A tryptophan stands at one edge of a largely helical site on the DNA starvation/stationary phase protection protein from Rickettsiales. A 71-residue minibinder lies across this site, presenting two helices. All structures and binding effects described here are computed predictions, not experimental observations.

Target sequence: MGNNISINKEDLNKNYNVLLKLLASEYVLYLNTLSAHWNITGSSFASIHVLLEKQYESIKNIIDDTAERIRILGYKVPVSNSKYLHDAEINNISESLNFIDTVKSLCKSYEDIINLLRQSIKEIEKTDDFGTEDLLVSTLKEHEKSLWMLDSHLQKSA

Starting binder: NLDIYLTKEEIEDLQKYIVSIFNEIQKLKAELKAMPDPGSKEAKEIEKTIEELYESLAYNLHILFAAQANQ

Structure prediction before any mutation:
């Protein structure tokens, strides 16, 4: 399986570990977003429900792309083993939060994963793994847009 | 490429179930953190339950994603 993409083994392993960490964090972000979608009820919140649905669907696609990249690097994705979910670097959202606090908590979750992505890009930058870098930058841009949209709902409530 | 077909209602029920598992894990983690003796038998039982719930969570997420790919 080896060196098919011209990246040495040490760099492949480093980038694999970066992607595992991202994958775990994306799963938690997905679950937080899905939880918020079902916890925020009533027809008066229809626009936020549509936004949250679009957001967890986008996160699902990112999860799929991240898992695919791990496989392209020559590694297995530990989907049958829940241990990587324990290692996620973003916090769960409490189910008892009101609407405003739920949206604020999601914004914090996005801020945390954006910071992880910025650090991850720096970490893999010198490996010349342009495919992983492109995935991380594309994901960063998507989450920055999602955060901006969530924040606009807080501004409208003010 | 799993051949899992769920109705829209079944997908929504599965999503709600996944959220319930996720919330139970969160509750148990908070209970564990609040315990005076993290090495106690009681704490270790909670840790084991959390591990079992994570396994269930991962399984149900796999089913959900597979069913949504067939939509």
């Amino acid at each position: 399986m080896g060196n098919n993409i011209s990246i040495n083994k040490e760099d492949l392993n480093k980038n694999y570990n970066v992607l595992l960490k991202l994958l775990a964090s994306e799963y938690v972000l997905y679950l937080n977003t899905l939880s918020a979608h079902w916890n925020i009820t009533g027809s008066s919140f229809a626009s936020i429900h549509v936004l949250l649905e679009k957001q967890y669907e986008s996160i699902k696609n990112i999860i799929d792309d991240t898992a695919e990249r791990i496989r392209i690097l020559g590694y297995k994705v530990p989907v049958s083993n829940s241990k990587y979910l324990h290692d996620a670097e973003i916090n769960n959202i409490s189910e008892s939060l009101n609407f405003i606090d739920t949206v604020k908590s999601l914004c914090k979750s996005y801020e945390d994963i954006i910071n992880l992505l910025r650090q991850s890009i720096k970490e893999i930058e010198k490996t010349d793994d342009f495919g992983t870098e492109d995935l991380l930058v594309s994901t960063l841009k998507e989450h920055e847009k999602s955060l901006w949209m969530l924040d606009s709902h807080l501004q409208k409530s003010a | 490429n799993l051949d899992i077909y769920l109705t829209k209602e079944e997908i929504e029920d599965l999503q709600k179930y996944i959220v319930s598992i996720f919330n139970e894990i969160q509750k148990l983690k908070a209970e564990l953190k609040a315990m005076p003796d993290p090495g106690s038998k009681e704490a270790k039982e909670i840790e084991k339950t959390i591990e079992e719930l994570y396994e269930s969570l991962a399984y149900n997420l796999h089913i959900l994603f597979a069913a949504q790919a067939n939509q």

Substitutions always refer to the binder, and their contact partners to the target. Each variant is compared with the parent sequence, the best design up to that point.

## Variant 1: position 59

The substitution p.Tyr59Glu replaces a helix 2 tyrosine that has no consistent target contact. Predicted binding is unchanged. Glutamate finds no partner either, which probably explains the tolerance, although binder Gln15 loses its hydrogen bonds to target Trp38 and Tyr56.

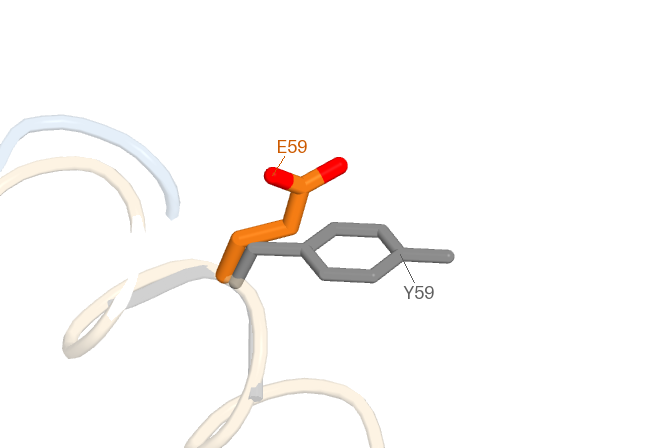
The p.Tyr59Glu site, with no target residue near enough to draw; close-ups show old side chains in gray, new ones in orange and target residues in blue. Only one of the repeated predictions is pictured each time, with dashes for its possible hydrogen bonds; the discussion ignores those that don't recur across predictions.

## Variant 2: position 26

In helix 1, p.Gln26Glu puts a charge on a residue resting against target Asn92. The variant ranks worse. Glutamate keeps that contact, but binder Gln15 loses its hold on target Trp38 and Tyr56. Repulsion from nearby target Glu95 is a plausible cause.

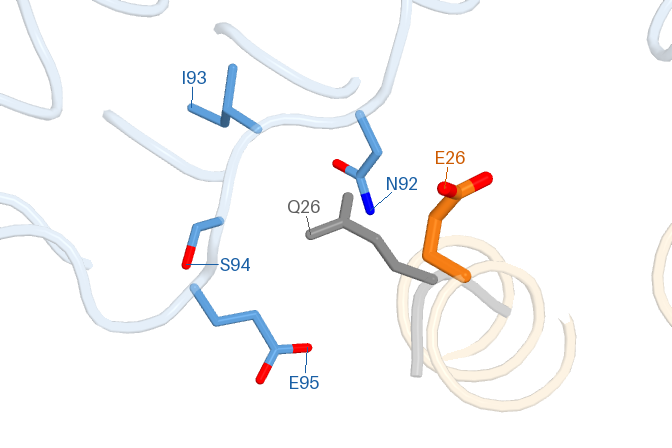
The p.Gln26Glu site beside target Asn92, Ile93 and Glu95.

## Variant 3: positions 19, 22 and 50

Next comes p.Val19Ala + p.Phe22Met + p.Ile50Met. Val19 touches target Leu34 and Ser35, Phe22 meets Leu31 and Asn92, and Ile50 grazes His86. Predicted binding is sharply reduced, and the binder cannot be placed reliably. Lost hydrophobic bulk on helix 1 may contribute, but the effects cannot be separated.

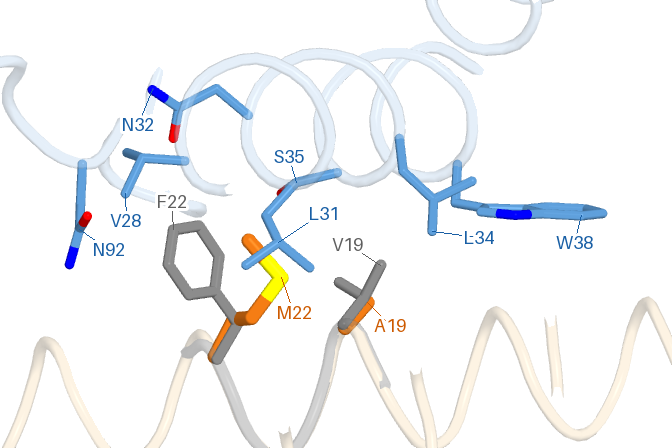
The p.Val19Ala and p.Phe22Met side chains, overlaid on the parent pose near target Leu31, Leu34 and Asn92.

## Variant 4: positions 16, 22 and 57

With p.Lys16Tyr + p.Phe22Ser + p.Leu57Ile, the outgoing residues touch target Trp38, Leu31 plus Asn92, and Leu31, respectively. This is expected to be a much weaker binder. Tyr16 and Ile57 keep their partners, while Ser22 hydrogen-bonds to Asn92 but leaves Leu31. Binder Gln15 and Glu51 also lose hydrogen bonds. The new polar contact may be poor compensation for uncovering a greasy surface.

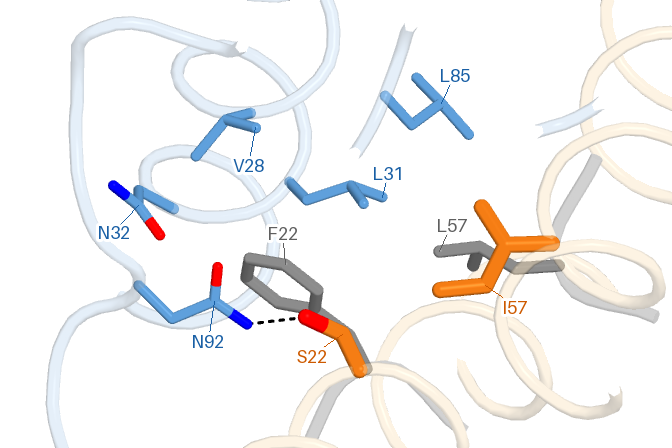
The p.Phe22Ser and p.Leu57Ile sites with target Leu31, Leu85 and Asn92.

## Variant 5: positions 15, 16 and 50

Consider p.Gln15Trp + p.Lys16Trp + p.Ile50Gln. Gln15 lies against target Leu34 and Trp38 and hydrogen-bonds to Trp38 and Tyr56; Lys16 also touches Trp38, and Ile50 skims His86. The variant ranks far worse, with no dependable binding geometry. Adjacent indole rings may crowd the target's own tryptophan.

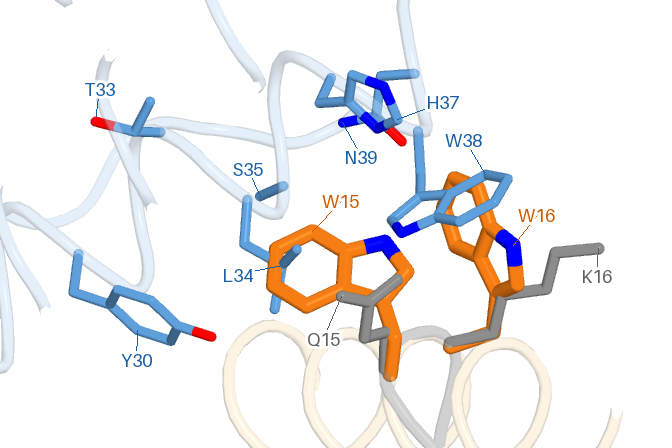
The p.Gln15Trp and p.Lys16Trp side chains, overlaid on the parent pose around target Leu34 and Trp38.

## Variant 6: position 55

The substitution p.Glu55Asp shortens a helix 2 side chain that only brushes target Ser82. Predicted binding is improved, and this becomes the parent sequence. Aspartate hydrogen-bonds to Ser82, probably because the shorter, less flexible chain positions its carboxylate better. Helix 1 contacts also shift: binder Gln15 now hydrogen-bonds to target Tyr30 instead of Trp38 and Tyr56, Ile18 reaches Leu31, and Val19 meets Trp38 as Glu12 leaves it.

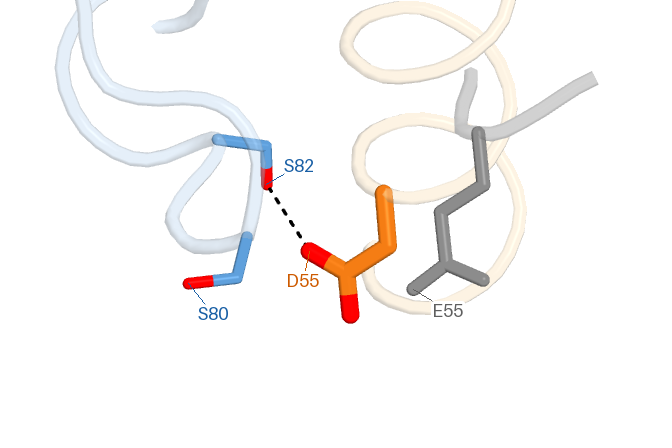
The p.Glu55Asp site with target Ser80 and Ser82.

## Variant 7: positions 18, 22 and 68

Before p.Ile18Leu + p.Phe22His + p.Gln68Met, Ile18 touches target Leu31, Phe22 covers Val28, Leu31 and Asn92, and Gln68 lies along Lys60 while hydrogen-bonding to Tyr30. The combination ranks better, so all three substitutions carry forward. His22 stays on Val28 and Leu31 and hydrogen-bonds to Asn32 and Asn92. Leu18 only grazes Leu31, and Met68 retains just Lys60. Histidine may suit this partly polar spot, but no substitution can be credited alone.

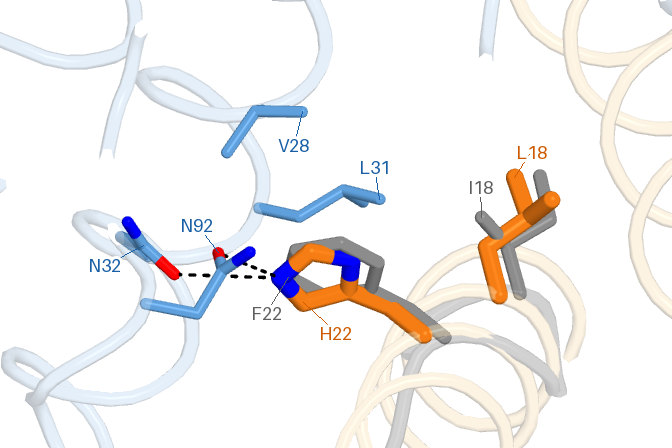
The p.Ile18Leu and p.Phe22His sites with target Val28, Leu31, Asn32 and Asn92.

## Variant 8: positions 19, 55 and 65

The set p.Val19Ile + p.Asp55Asn + p.Phe65Leu alters Val19 on target Leu31 and Trp38, Asp55 on Ser82, and Phe65 among Tyr27, Tyr30, Lys60 and Ile63. Predicted binding is greatly reduced. Ile19 trades Leu31 for Leu34 and Ser35, Asn55 still hydrogen-bonds to Ser82, and Leu65 keeps the same neighbors. Leucine may fill the tyrosine-lined pocket less well than a ring, though the contacts do not settle the cause.

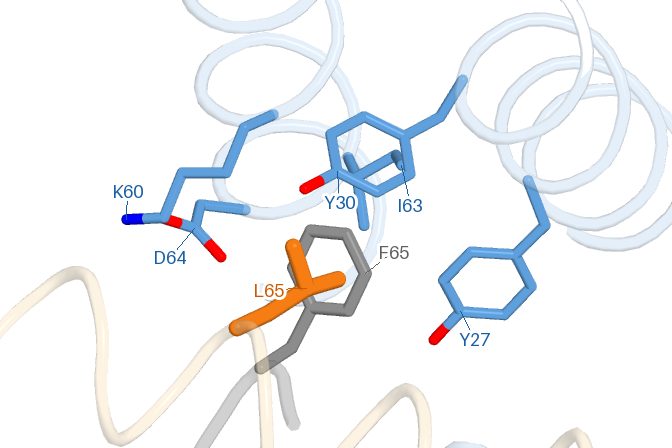
The p.Phe65Leu site among target Tyr27, Tyr30, Lys60 and Ile63.

## Variant 9: position 18

With p.Leu18Asn, a polar amide replaces a leucine in marginal contact with target Leu31. The ranking is essentially level with the parent sequence. Asparagine makes the same glancing contact, suggesting that this position contributes little here.

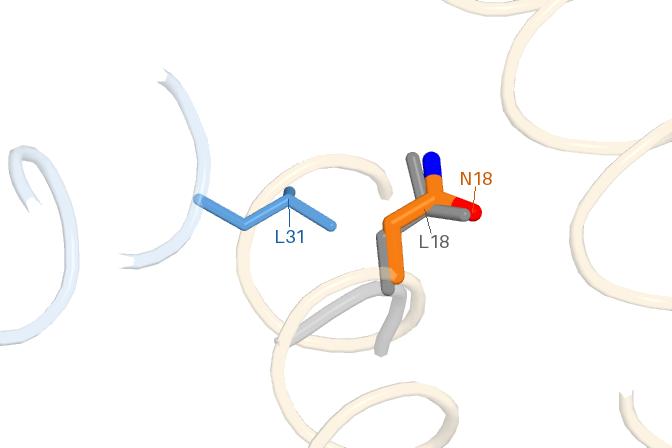
The p.Leu18Asn site beside target Leu31.

## Variant 10: positions 18, 22 and 57

In p.Leu18Arg + p.His22Phe + p.Leu57Asp, Leu18 starts at the fringe of target Leu31, His22 spans Val28, Leu31, Asn32 and Asn92, and Leu57 touches Leu85. A far weaker binder is expected, and its placement is uncertain. Since earlier parents accommodate Phe22, the charges introduced beside target leucines are likelier causes.

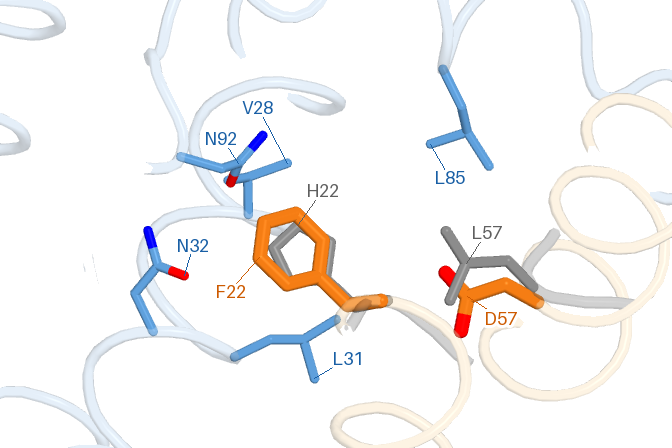
The p.His22Phe and p.Leu57Asp side chains, overlaid on the parent pose near target Leu31, Leu85 and Asn92.

## Variant 11: position 1

At the amino terminus, p.Asn1Ser changes a loop residue with no persistent target contact. Predicted binding is unaffected, presumably because serine also stays clear of the interface.

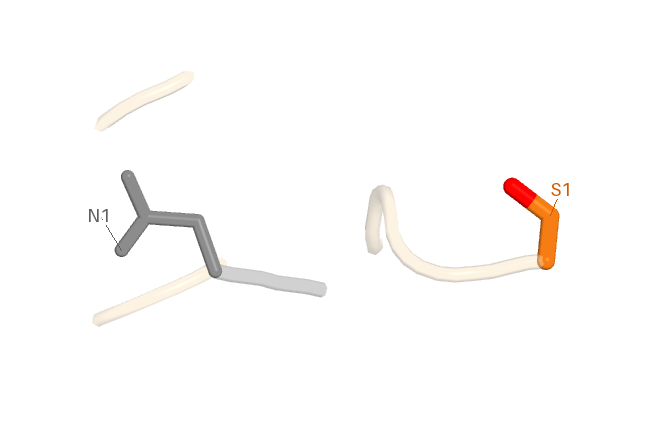
The p.Asn1Ser site, with the old binder overlaid on the new pose and no target residue near enough to draw.

## Variant 12: positions 15, 61 and 68

Now take p.Gln15Glu + p.Leu61Phe + p.Met68Leu. Gln15 hydrogen-bonds to target Tyr30 and touches Leu34 and Trp38, Leu61 meets Tyr27 and Leu85, and Met68 flanks Lys60. The variant ranks about the same, so the parent stays. These contacts all persist, and Phe61 adds Leu31. Similar chemistry probably preserves the fit, though opposing effects could cancel.

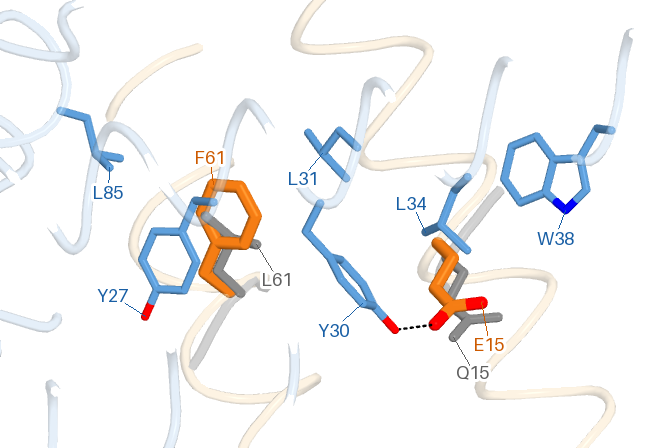
The p.Gln15Glu and p.Leu61Phe sites with target Tyr27, Tyr30, Trp38 and Leu85.

## Variant 13: position 22

The substitution p.His22Leu removes a ring that rests on target Val28 and Leu31 and hydrogen-bonds to Asn32 and Asn92. This is expected to be a stronger binder, and it becomes the parent sequence. Leucine gives up the hydrogen bonds but nestles among Val28, Leu31 and Ile90. Binder Leu18, Val19 and Ile25 settle against target Leu31, Ser35 and Ile90, respectively. Hydrophobic fit appears to matter more here than hydrogen bonding.

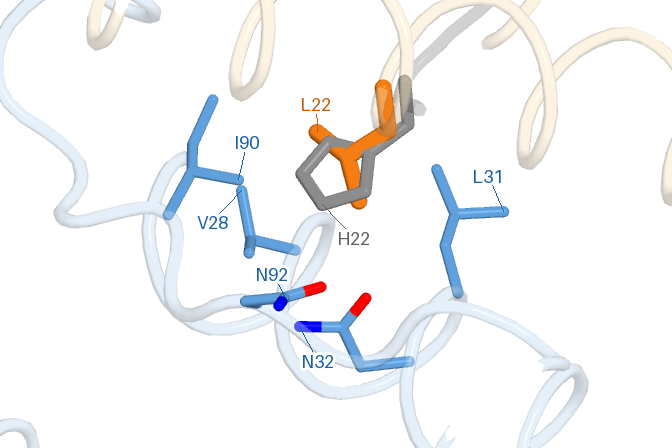
The p.His22Leu site with target Val28, Leu31, Asn32, Ile90 and Asn92.

## Variant 14: positions 18, 54 and 58

For p.Leu18Val + p.Tyr54Arg + p.Ala58Gly, the original partners are target Leu31, Leu85 plus His86, and Ser82, respectively. Predicted binding is markedly reduced. Val18 and Arg54 keep their neighbors, but Gly58 scarcely reaches the target, and binder Leu22 and Ile25 lose target Ile90. Removing an aromatic face and introducing a helix-destabilizing glycine could both contribute.

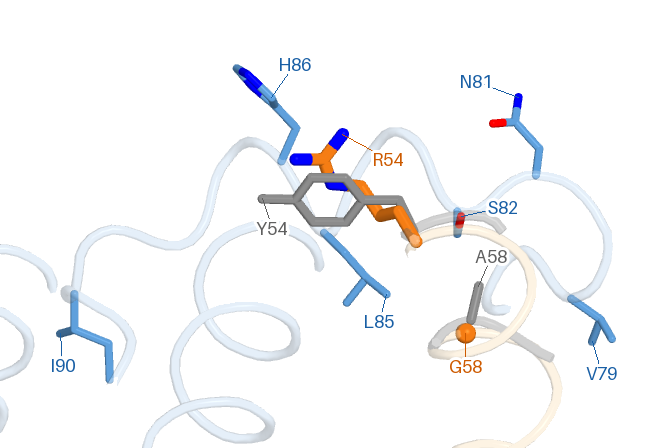
The p.Tyr54Arg and p.Ala58Gly sites with target Ser82, Leu85 and His86.

## Variant 15: positions 16, 57 and 68

The combination p.Lys16Glu + p.Leu57Asn + p.Met68Leu replaces residues touching target Trp38, Leu85 and Lys60, in that order. It ranks far worse and yields no trustworthy pose. Leu68 appears tolerated in variant 12, so suspicion falls on the polar Asn57 or the charge reversal at position 16.

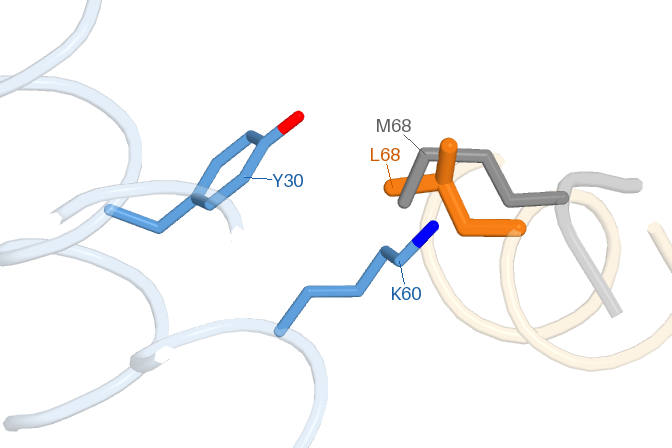
The p.Met68Leu site beside target Tyr30 and Lys60.

## Variant 16: position 16

On its own, p.Lys16Gln neutralizes the lysine lying against target Trp38. Predicted binding holds steady, and the parent sequence is retained. Glutamine keeps the contact, suggesting that positive charge is dispensable here.

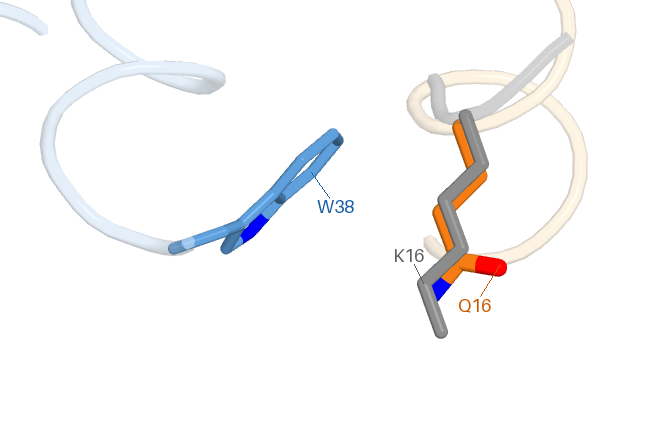
The p.Lys16Gln site beside target Trp38.

## What the target wants

The best design is variant 13, which ranks far better than the start and has a confidently predicted interface. It carries p.Ile18Leu + p.Phe22Leu + p.Glu55Asp + p.Gln68Met.

Final binder: NLDIYLTKEEIEDLQKYLVSILNEIQKLKAELKAMPDPGSKEAKEIEKTIEELYDSLAYNLHILFAAMANQ

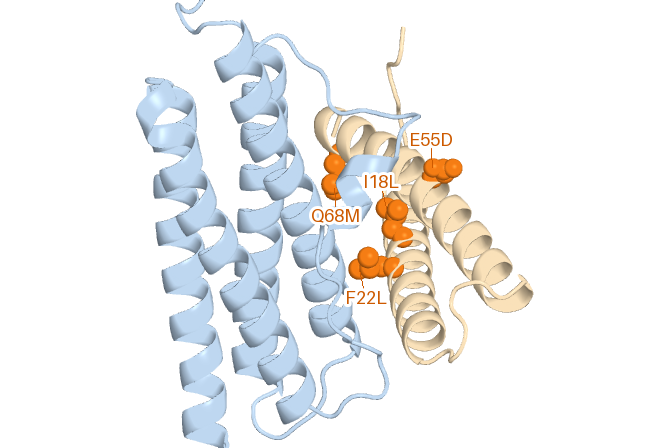
The final complex, with the target pale blue, the binder pale orange and side chains differing from the start as orange spheres.

The predictions most clearly favor leucine over histidine at binder position 22, against target Val28, Leu31 and Ile90, and aspartate over glutamate at 55, hydrogen-bonded to target Ser82.

Around these, the favored design uses binder Gln15, Lys16 and Val19 to flank target Trp38, and Glu51 to hydrogen-bond to target His86. Binder Tyr54, Leu57 and Leu61 cover target Leu85, Ala58 meets Ser82, and Phe65 sits by Tyr27 and Tyr30. Keeping these hydrophobic and aromatic side chains is prudent, although the evidence comes from combined substitutions.

The predictions tolerate the tested changes at binder positions 1 and 59, asparagine at 18 and glutamine at 16. They disfavor glutamate at 26 and, less certainly, paired tryptophans at 15 and 16, small residues at 19 or 22, polar residues at 57 and glycine at 58.